The target was a DUF1990 domain-containing protein: MSFLDHATSATLRAHPLTYAPVGVSHPEAATSLPRLSCSRVLPTKDFDTVTNRLLSWSVQRSFFSVRVSDLPLQLDSVIMMKLGVGRLSKEFGCRVVALIDEAHCRGFAYGTLPGHVESGEERFVVKQAPDGTLTLHIDASSEPATWWLKAARPIVDATRWAIVRVFYLRSLDRD

The starting minibinder was: MFDFDDDDDDDDDDRPARRAFARFMAYAYQLLIMLDAFMERRDDGDDGDDDAELEAIIRFARKIAREFRRLFRRR

Here is the predicted structure of the unmutated complex.
């Protein structure tokens, strides 16, 4: 993980989001965008430690090489996530559009910027049950941004689901 | 198609196979990103070396095929 320079961060903050409306990732939002929803009960009950990891980009860092504007993340923080090999690599930009900071519920949502391979919003929330059990919820409302990814939709959906289940949902277990 | 529902690494004796499948799926996603990057460069009229880029894609696809075959090999 490294930091974006100030000029790059300012440019990314000024870009429009590629989707509407903000909040479309909320599980109760009405949307025509495809949805992915997953959750996992976490192996610890230490709410502050787990949510501090979440707000330190641990989910994104579990799979991508990242450059960020802020650590911890805050409203309007930007992230560039990189995947690929050499010249055949892409960086994907997102901006934080919501913070959730309640007594038993903490997290954030971010949305895609121009150039992203997807268009939509993802929401990452840790909820604390009355018995102290912590659950990480990941909800995404998004679609592929290009025609060839749309044509490969079943494969894209399967690989995204696997990444969420194997990497994202386990990203808060340590460090 | 996918039954990753409640299964995780702590309950299953074939955890190495699940880790191998996870790497296979991550490679498949990365291949899709590389293909998207290639197609975007062609749409933009980039005068890069298409043959070298196609070779990189093919080499990566062969890597994926090798990982997939390892999921089903007997020793």
């Amino acid at each position: 993980m490294s930091f974006l320079d100030h000029a790059t961060s300012a440019t990314l903050r000024a870009h429009p989001l590629t989707y509407a409306p903000v909040g479309v990732s909320h599980p109760e939002a009405a949307t025509s965008l495809p949805r992915l929803s997953c959750s996992r009960v976490l192996p610890t009950k230490d709410f502050d430690t787990v949510t501090n990891r979440l707000l330190s980009w641990s989910v994104q860092r579990s799979f991508f090489s990242v450059r960020v504007s802020d650590l911890p993340l805050q409203l309007d923080s930007v992230i560039m996530m990189k995947l690929g090999v050499g010249r055949l690599s892409k960086e994907f930009g997102c901006r934080v559009v919501a913070l959730i900071d309640e007594a038993h519920c903490r997290g954030f949502a971010y949305g895609t910027l121009p150039g992203h391979v997807e268009s939509g919003e993802e929401r990452f929330v840790v909820k604390q049950a009355p018995d102290g059990t912590l659950t990480l919820h990941i909800d995404a409302s998004s679609e592929p941004a290009t025609w060839w990814l749309k044509a490969a939709r079943p494969i894209v959906d399967a690989t995204r689901w696997a990444i969420v289940r194997v990497f994202y949902l386990r990203s808060l277990d340590r460090d | 198609m996918f039954d990753f529902d409640d299964d995780d690494d702590d309950d299953d004796d074939d955890r190495p196979a699940r880790r191998a499948f996870a790497r296979f799926m991550a490679y498949a996603y990365q291949l899709l990103i590389m293909l998207d990057a290639f197609m975007e460069r062609r749409d933009d009229g980039d005068d890069g070396d298409d043959d070298a880029e196609l070779e990189a894609i093919i080499r990566f696809a062969r890597k994926i095929a090798r990982e997939f075959r390892r999921l089903f090999r007997r020793r």

All structures were computed rather than measured, and each outcome came from comparing predicted interfaces.

The first variant combined the binder mutations Met39→Ile and Glu53→Asp, and predicted affinity went up. Ile39, in helix 2, lay against target Trp148 as methionine had, while Asp53, in helix 3, kept the salt bridge to target Arg87 and the contact with Leu88. Shorter side chains may have held the same partners with less flexibility. The pair became the running best.

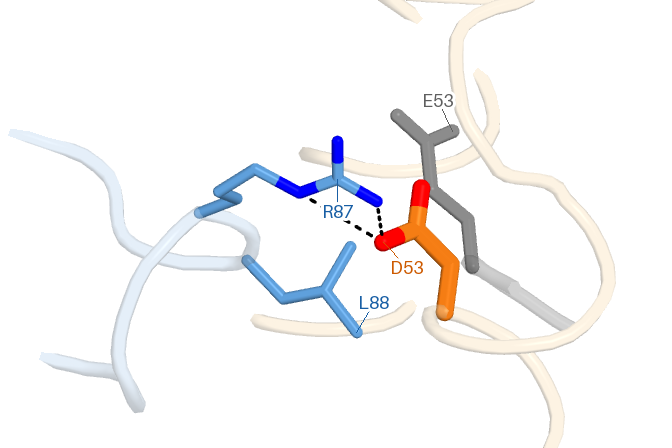
Glu53→Asp beside target Arg87 and Leu88, with the old side chain gray, the new one orange and target residues blue. Only one of the repeated predictions is pictured each time, with dashes for its possible hydrogen bonds; the text counts only contacts that most of the models share.

For Phe2→Leu, the model returned essentially unaltered binding. Neither side chain at this loop position made lasting contact with the target, and the mutation was not kept.

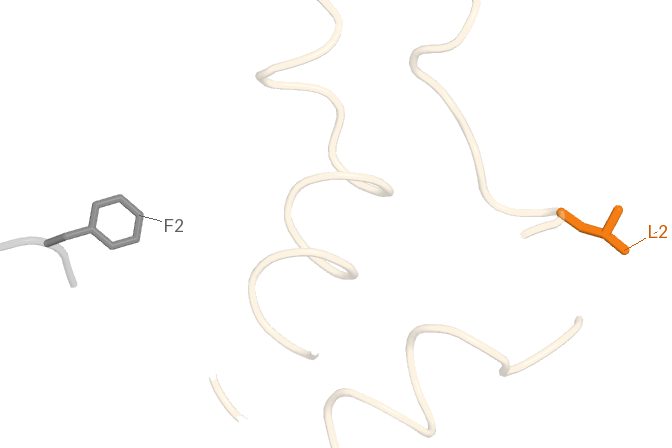
Phe2→Leu, with the old binder overlaid on the new pose and no target residue close enough to draw.

Tyr29→Lys with Asp49→Trp was flagged for lower predicted affinity. Tyr29, in helix 2, had rested against target Leu83, Thr159, Arg160 and Ile163, whereas loop residue Asp49 only grazed target Arg87. The variant could not be placed reliably, so its contacts were unknown. A positive charge probably suited the tyrosine's largely nonpolar site poorly, though the tryptophan may have contributed. Both were dropped.

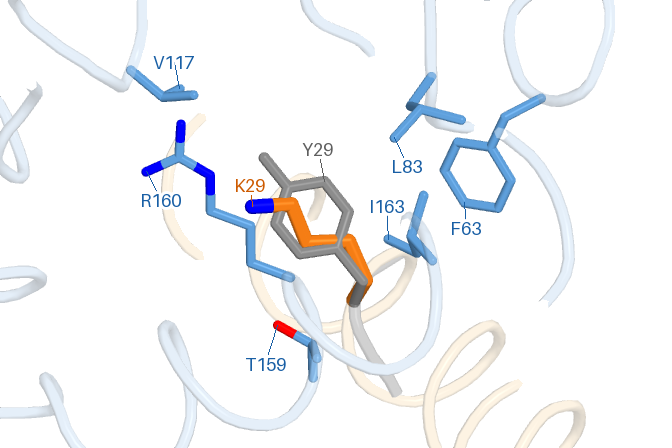
Tyr29→Lys among target Leu83, Thr159, Arg160 and Ile163.

The model suggested that Leu35→Lys with Phe38→Met had little effect on recognition of the target. These helix 2 positions still touched target Trp148 and Leu88, respectively, and lysine's carbon chain perhaps stood in for leucine. The running best stood.

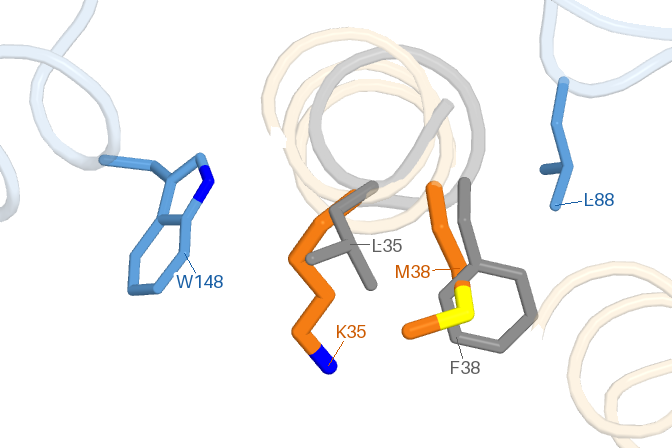
Leu35→Lys and Phe38→Met with target Leu88 and Trp148.

Calculations indicated that Asp36→Lys disfavored complex formation. This helix 2 aspartate had formed a salt bridge with target Lys90 and hydrogen bonds with Thr146 and Trp148. Lysine kept only packing against Trp148, and binder Tyr29, Leu32 and Ile33 also lost nonpolar contacts. Reversing the charge beside Lys90 probably removed a polar anchor, and Asp36 was retained.

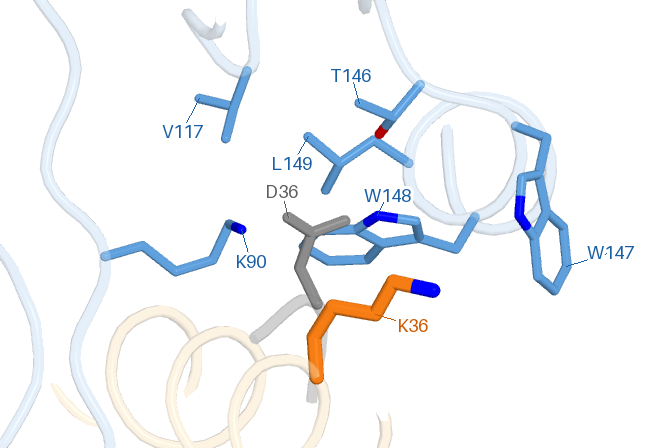
Asp36→Lys near target Lys90, Thr146 and Trp148.

The computed verdict on Leu35→Ile with Asp49→His was improved binding. Ile35 stayed on target Trp148, and His49 settled against target Arg87, which aspartate had hardly reached. Trp148 traded its hydrogen bond with binder Asp36 for one with the backbone of binder Leu32, and Ile39 reached target Trp147. Either mutation could have been responsible, and both entered the running best.

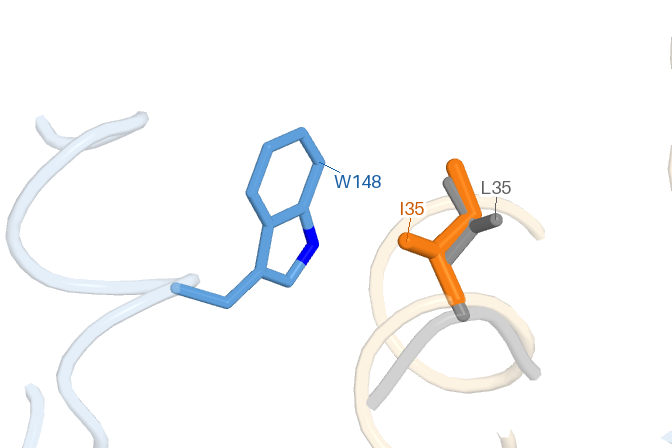
Leu35→Ile beside target Trp148.

Predicted affinity for the variant carrying Asp36→Ala and Ala37→Val went down. Ala36 lost the salt bridge to target Lys90 and the hydrogen bond to Thr146. Val37 kept target Leu88 but lost Lys90, and the binder shifted on the target. The result again suggested a need for Asp36, although valine's bulk may also have mattered. Neither was kept.

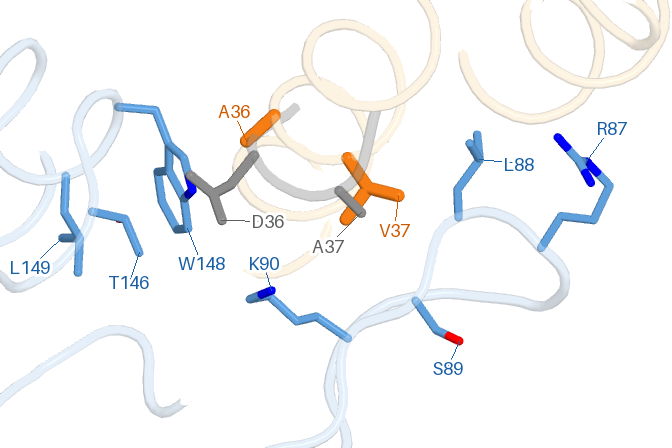
Asp36→Ala and Ala37→Val with target Leu88, Lys90, Thr146 and Trp148.

For Phe38→Leu with Ile39→Ser, the model returned severely impaired binding. Leu38 leaned on target Leu88, which phenylalanine had by then only brushed. Ser39 touched and hydrogen-bonded to target Trp148 but gave up Trp147, while binder Leu32 lost its hold on Trp148. A small polar residue probably covered these rings poorly, although its effect was not isolated. The pair was discarded.

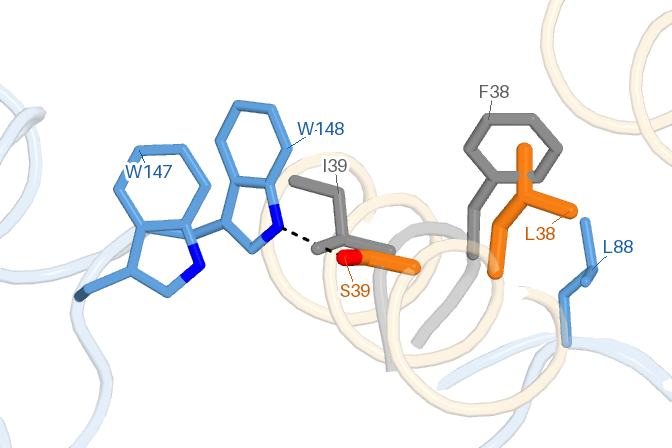
Ile39→Ser and Phe38→Leu with target Leu88, Trp147 and Trp148.

Asp14→Leu with Glu40→Leu registered a fall in predicted affinity. Asp14, in helix 1, had made a salt bridge with target Arg170, as had Glu40, in helix 2, with target Lys90. The leucines scarcely reached these partners. Lost charge pairing was a plausible cause, and both acids stayed.

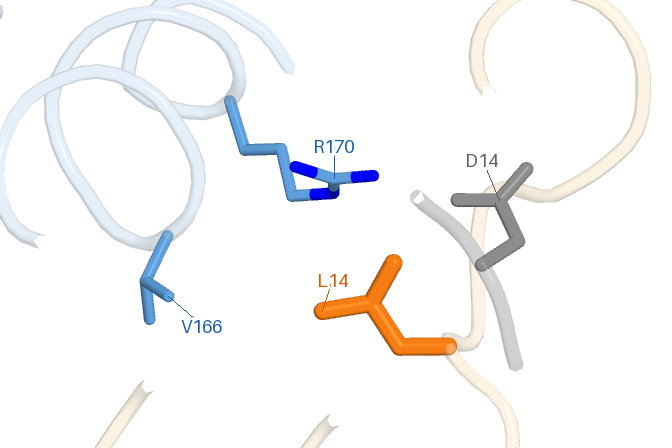
Asp14→Leu near target Val166 and Arg170.

The model suggested that Ala28→Ile with Asp43→Glu, both in helix 2, enhanced recognition. Ile28 packed against target Thr159, and Glu43 hydrogen-bonded to target Trp147, where the shorter residues had made only glancing contact. Extra reach apparently helped, and both were carried forward. The salt bridges from binder Asp13 and Asp14 to target Arg165 and Arg170 disappeared, hinting that Glu40 had been the greater loss in the preceding variant.

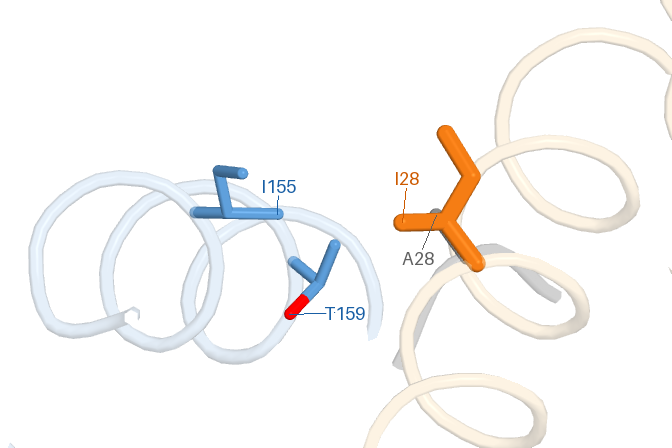
Ala28→Ile beside target Ile155 and Thr159.

Calculations indicated that Ala22→Leu favored complex formation. Alanine at this helix 2 position had touched only target Val166, whereas leucine also reached Trp161 and Ala162, probably burying more nonpolar surface. The salt bridges of binder Asp13 and Asp14 returned, though some packing elsewhere was lost. Leu22 joined the running best.

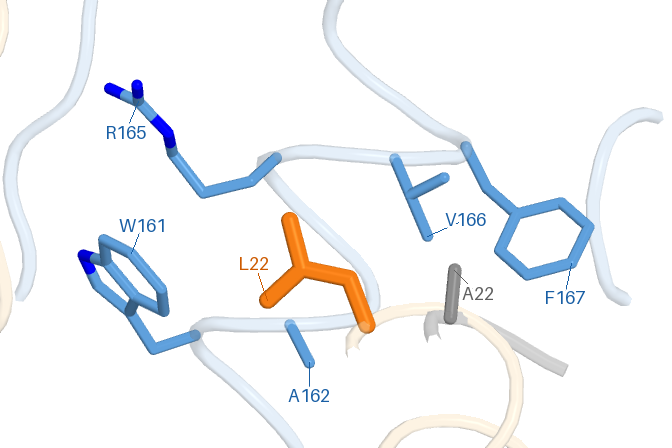
Ala22→Leu with target Trp161, Ala162 and Val166.

The computed verdict on Leu22→Asn with Ala37→Val was reduced binding. Asn22 held target Val166 but lost Trp161 and Ala162, while Val37 retained alanine's contacts with target Leu88 and Lys90. Losing the leucine's packing was the likelier explanation, but valine could not be cleared. Both were dropped.

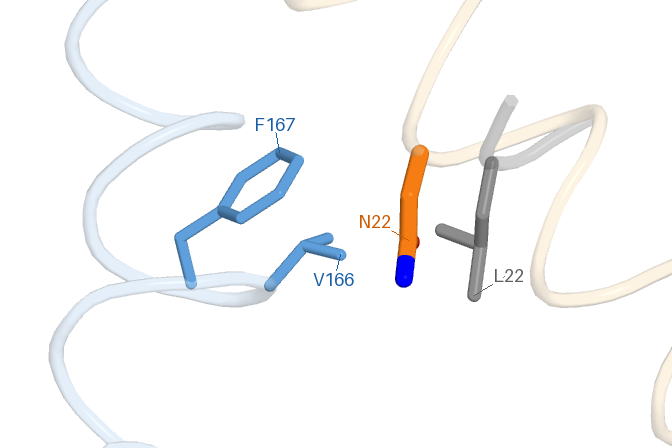
Leu22→Asn near target Val166 and Phe167, with the old binder overlaid on the new pose.

Predicted affinity for the variant with Phe4→Tyr and Gln30→Lys stayed about the same. Loop position 4 had no stable partner either way, and Lys30, in helix 2, lay against target Leu83 and Gly84 as glutamine had. The running best was unchanged.

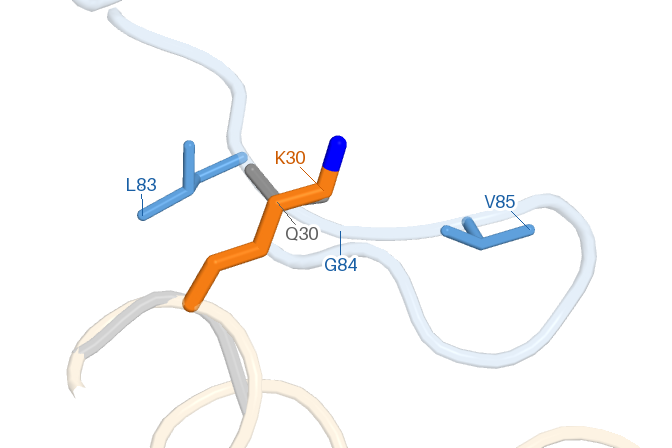
Gln30→Lys beside target Leu83, Gly84 and Val85.

For Phe4→Leu with Ala52→Glu, the model returned much the same binding. Neither the loop position nor the helix 3 position engaged the target consistently, before or after, and neither mutation was adopted.

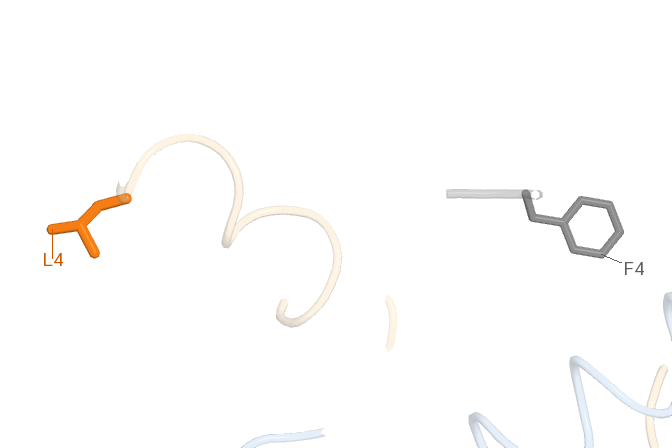
Phe4→Leu, with the old binder overlaid on the new pose and no target residue near enough to show.

Leu32→Phe registered as roughly flat in predicted affinity. This helix 2 position kept its backbone hydrogen bond to target Trp148 and its packing with Trp148 and Ile155, while exchanging Val156 for Ala152. The ring seemed to fit without adding anything, so leucine remained.

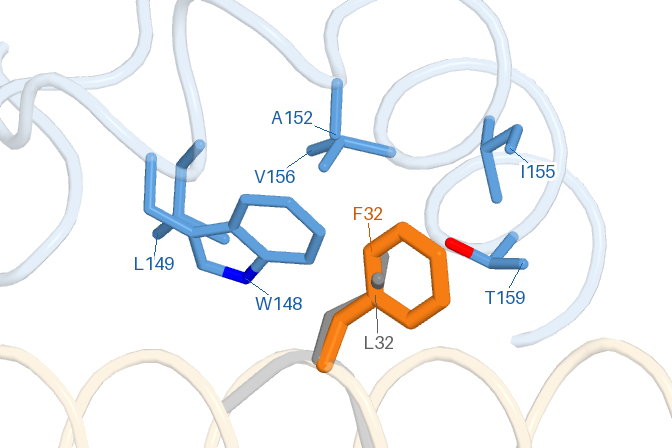
Leu32→Phe among target Trp148, Ala152, Ile155 and Val156.

The model suggested that Met1→Asn with Glu43→Tyr hindered recognition. Position 1 had no persistent target contact in either form. Tyr43 rested on target Trp147 without glutamate's hydrogen bond, making that exchange the more plausible cause. Neither was kept.

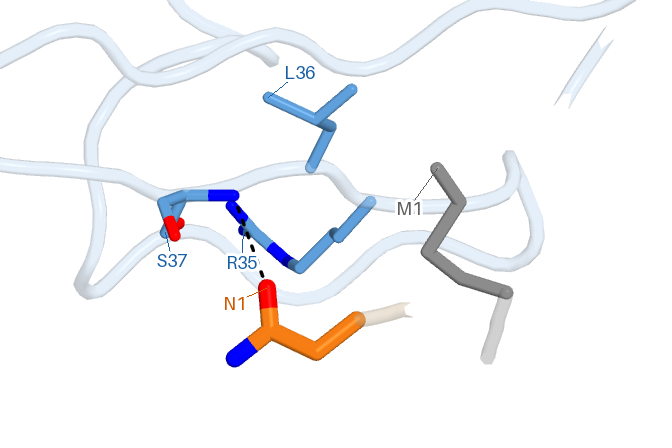
Met1→Asn with target Arg35, Leu36 and Ser37, the old binder overlaid on the new pose.

The best design overall carried Ala22→Leu, Ala28→Ile, Leu35→Ile, Met39→Ile, Asp43→Glu, Asp49→His and Glu53→Asp. Its interface was modelled with confidence, and it was predicted to bind far better than the starting design: MFDFDDDDDDDDDDRPARRAFLRFMAYIYQLLIMIDAFIERREDGDDGHDDADLEAIIRFARKIAREFRRLFRRR

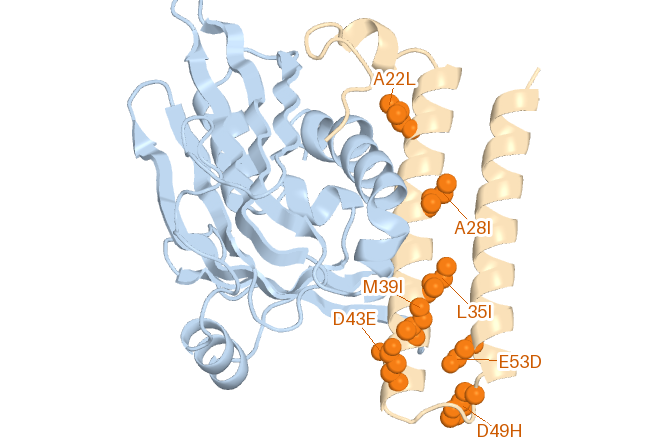
The final complex, with the target pale blue, the binder pale orange and side chains that differ from the start as orange spheres.

The predictions favored a binder with a broad nonpolar face on helix 2. Leu22, against target Trp161, Ala162 and Val166, gave the only gain traced to a single mutation. Binder Ile28 and Tyr29 met target Thr159, and the never-mutated Ile33 joined Tyr29 on target Leu83. Leucine or phenylalanine at binder position 32, together with Ile35 and Ile39, covered target Trp148, with Ile39 extending to Trp147.

Around that face, the predictions favored acidic side chains: most clearly Asp36 for target Lys90 and Thr146 and, on the evidence of paired mutations, Glu40 for Lys90 and Glu43 for Trp147. Binder Asp53 and His49 flanked target Arg87. The changes to avoid were a positive charge at binder position 36 and, less certainly, lysine at 29, small polar residues at 22 or 39, valine at 37, and removal of the acids at 36, 40 or 43. The substitutions tried at positions 2, 4, 30 and 52 offered no predicted benefit.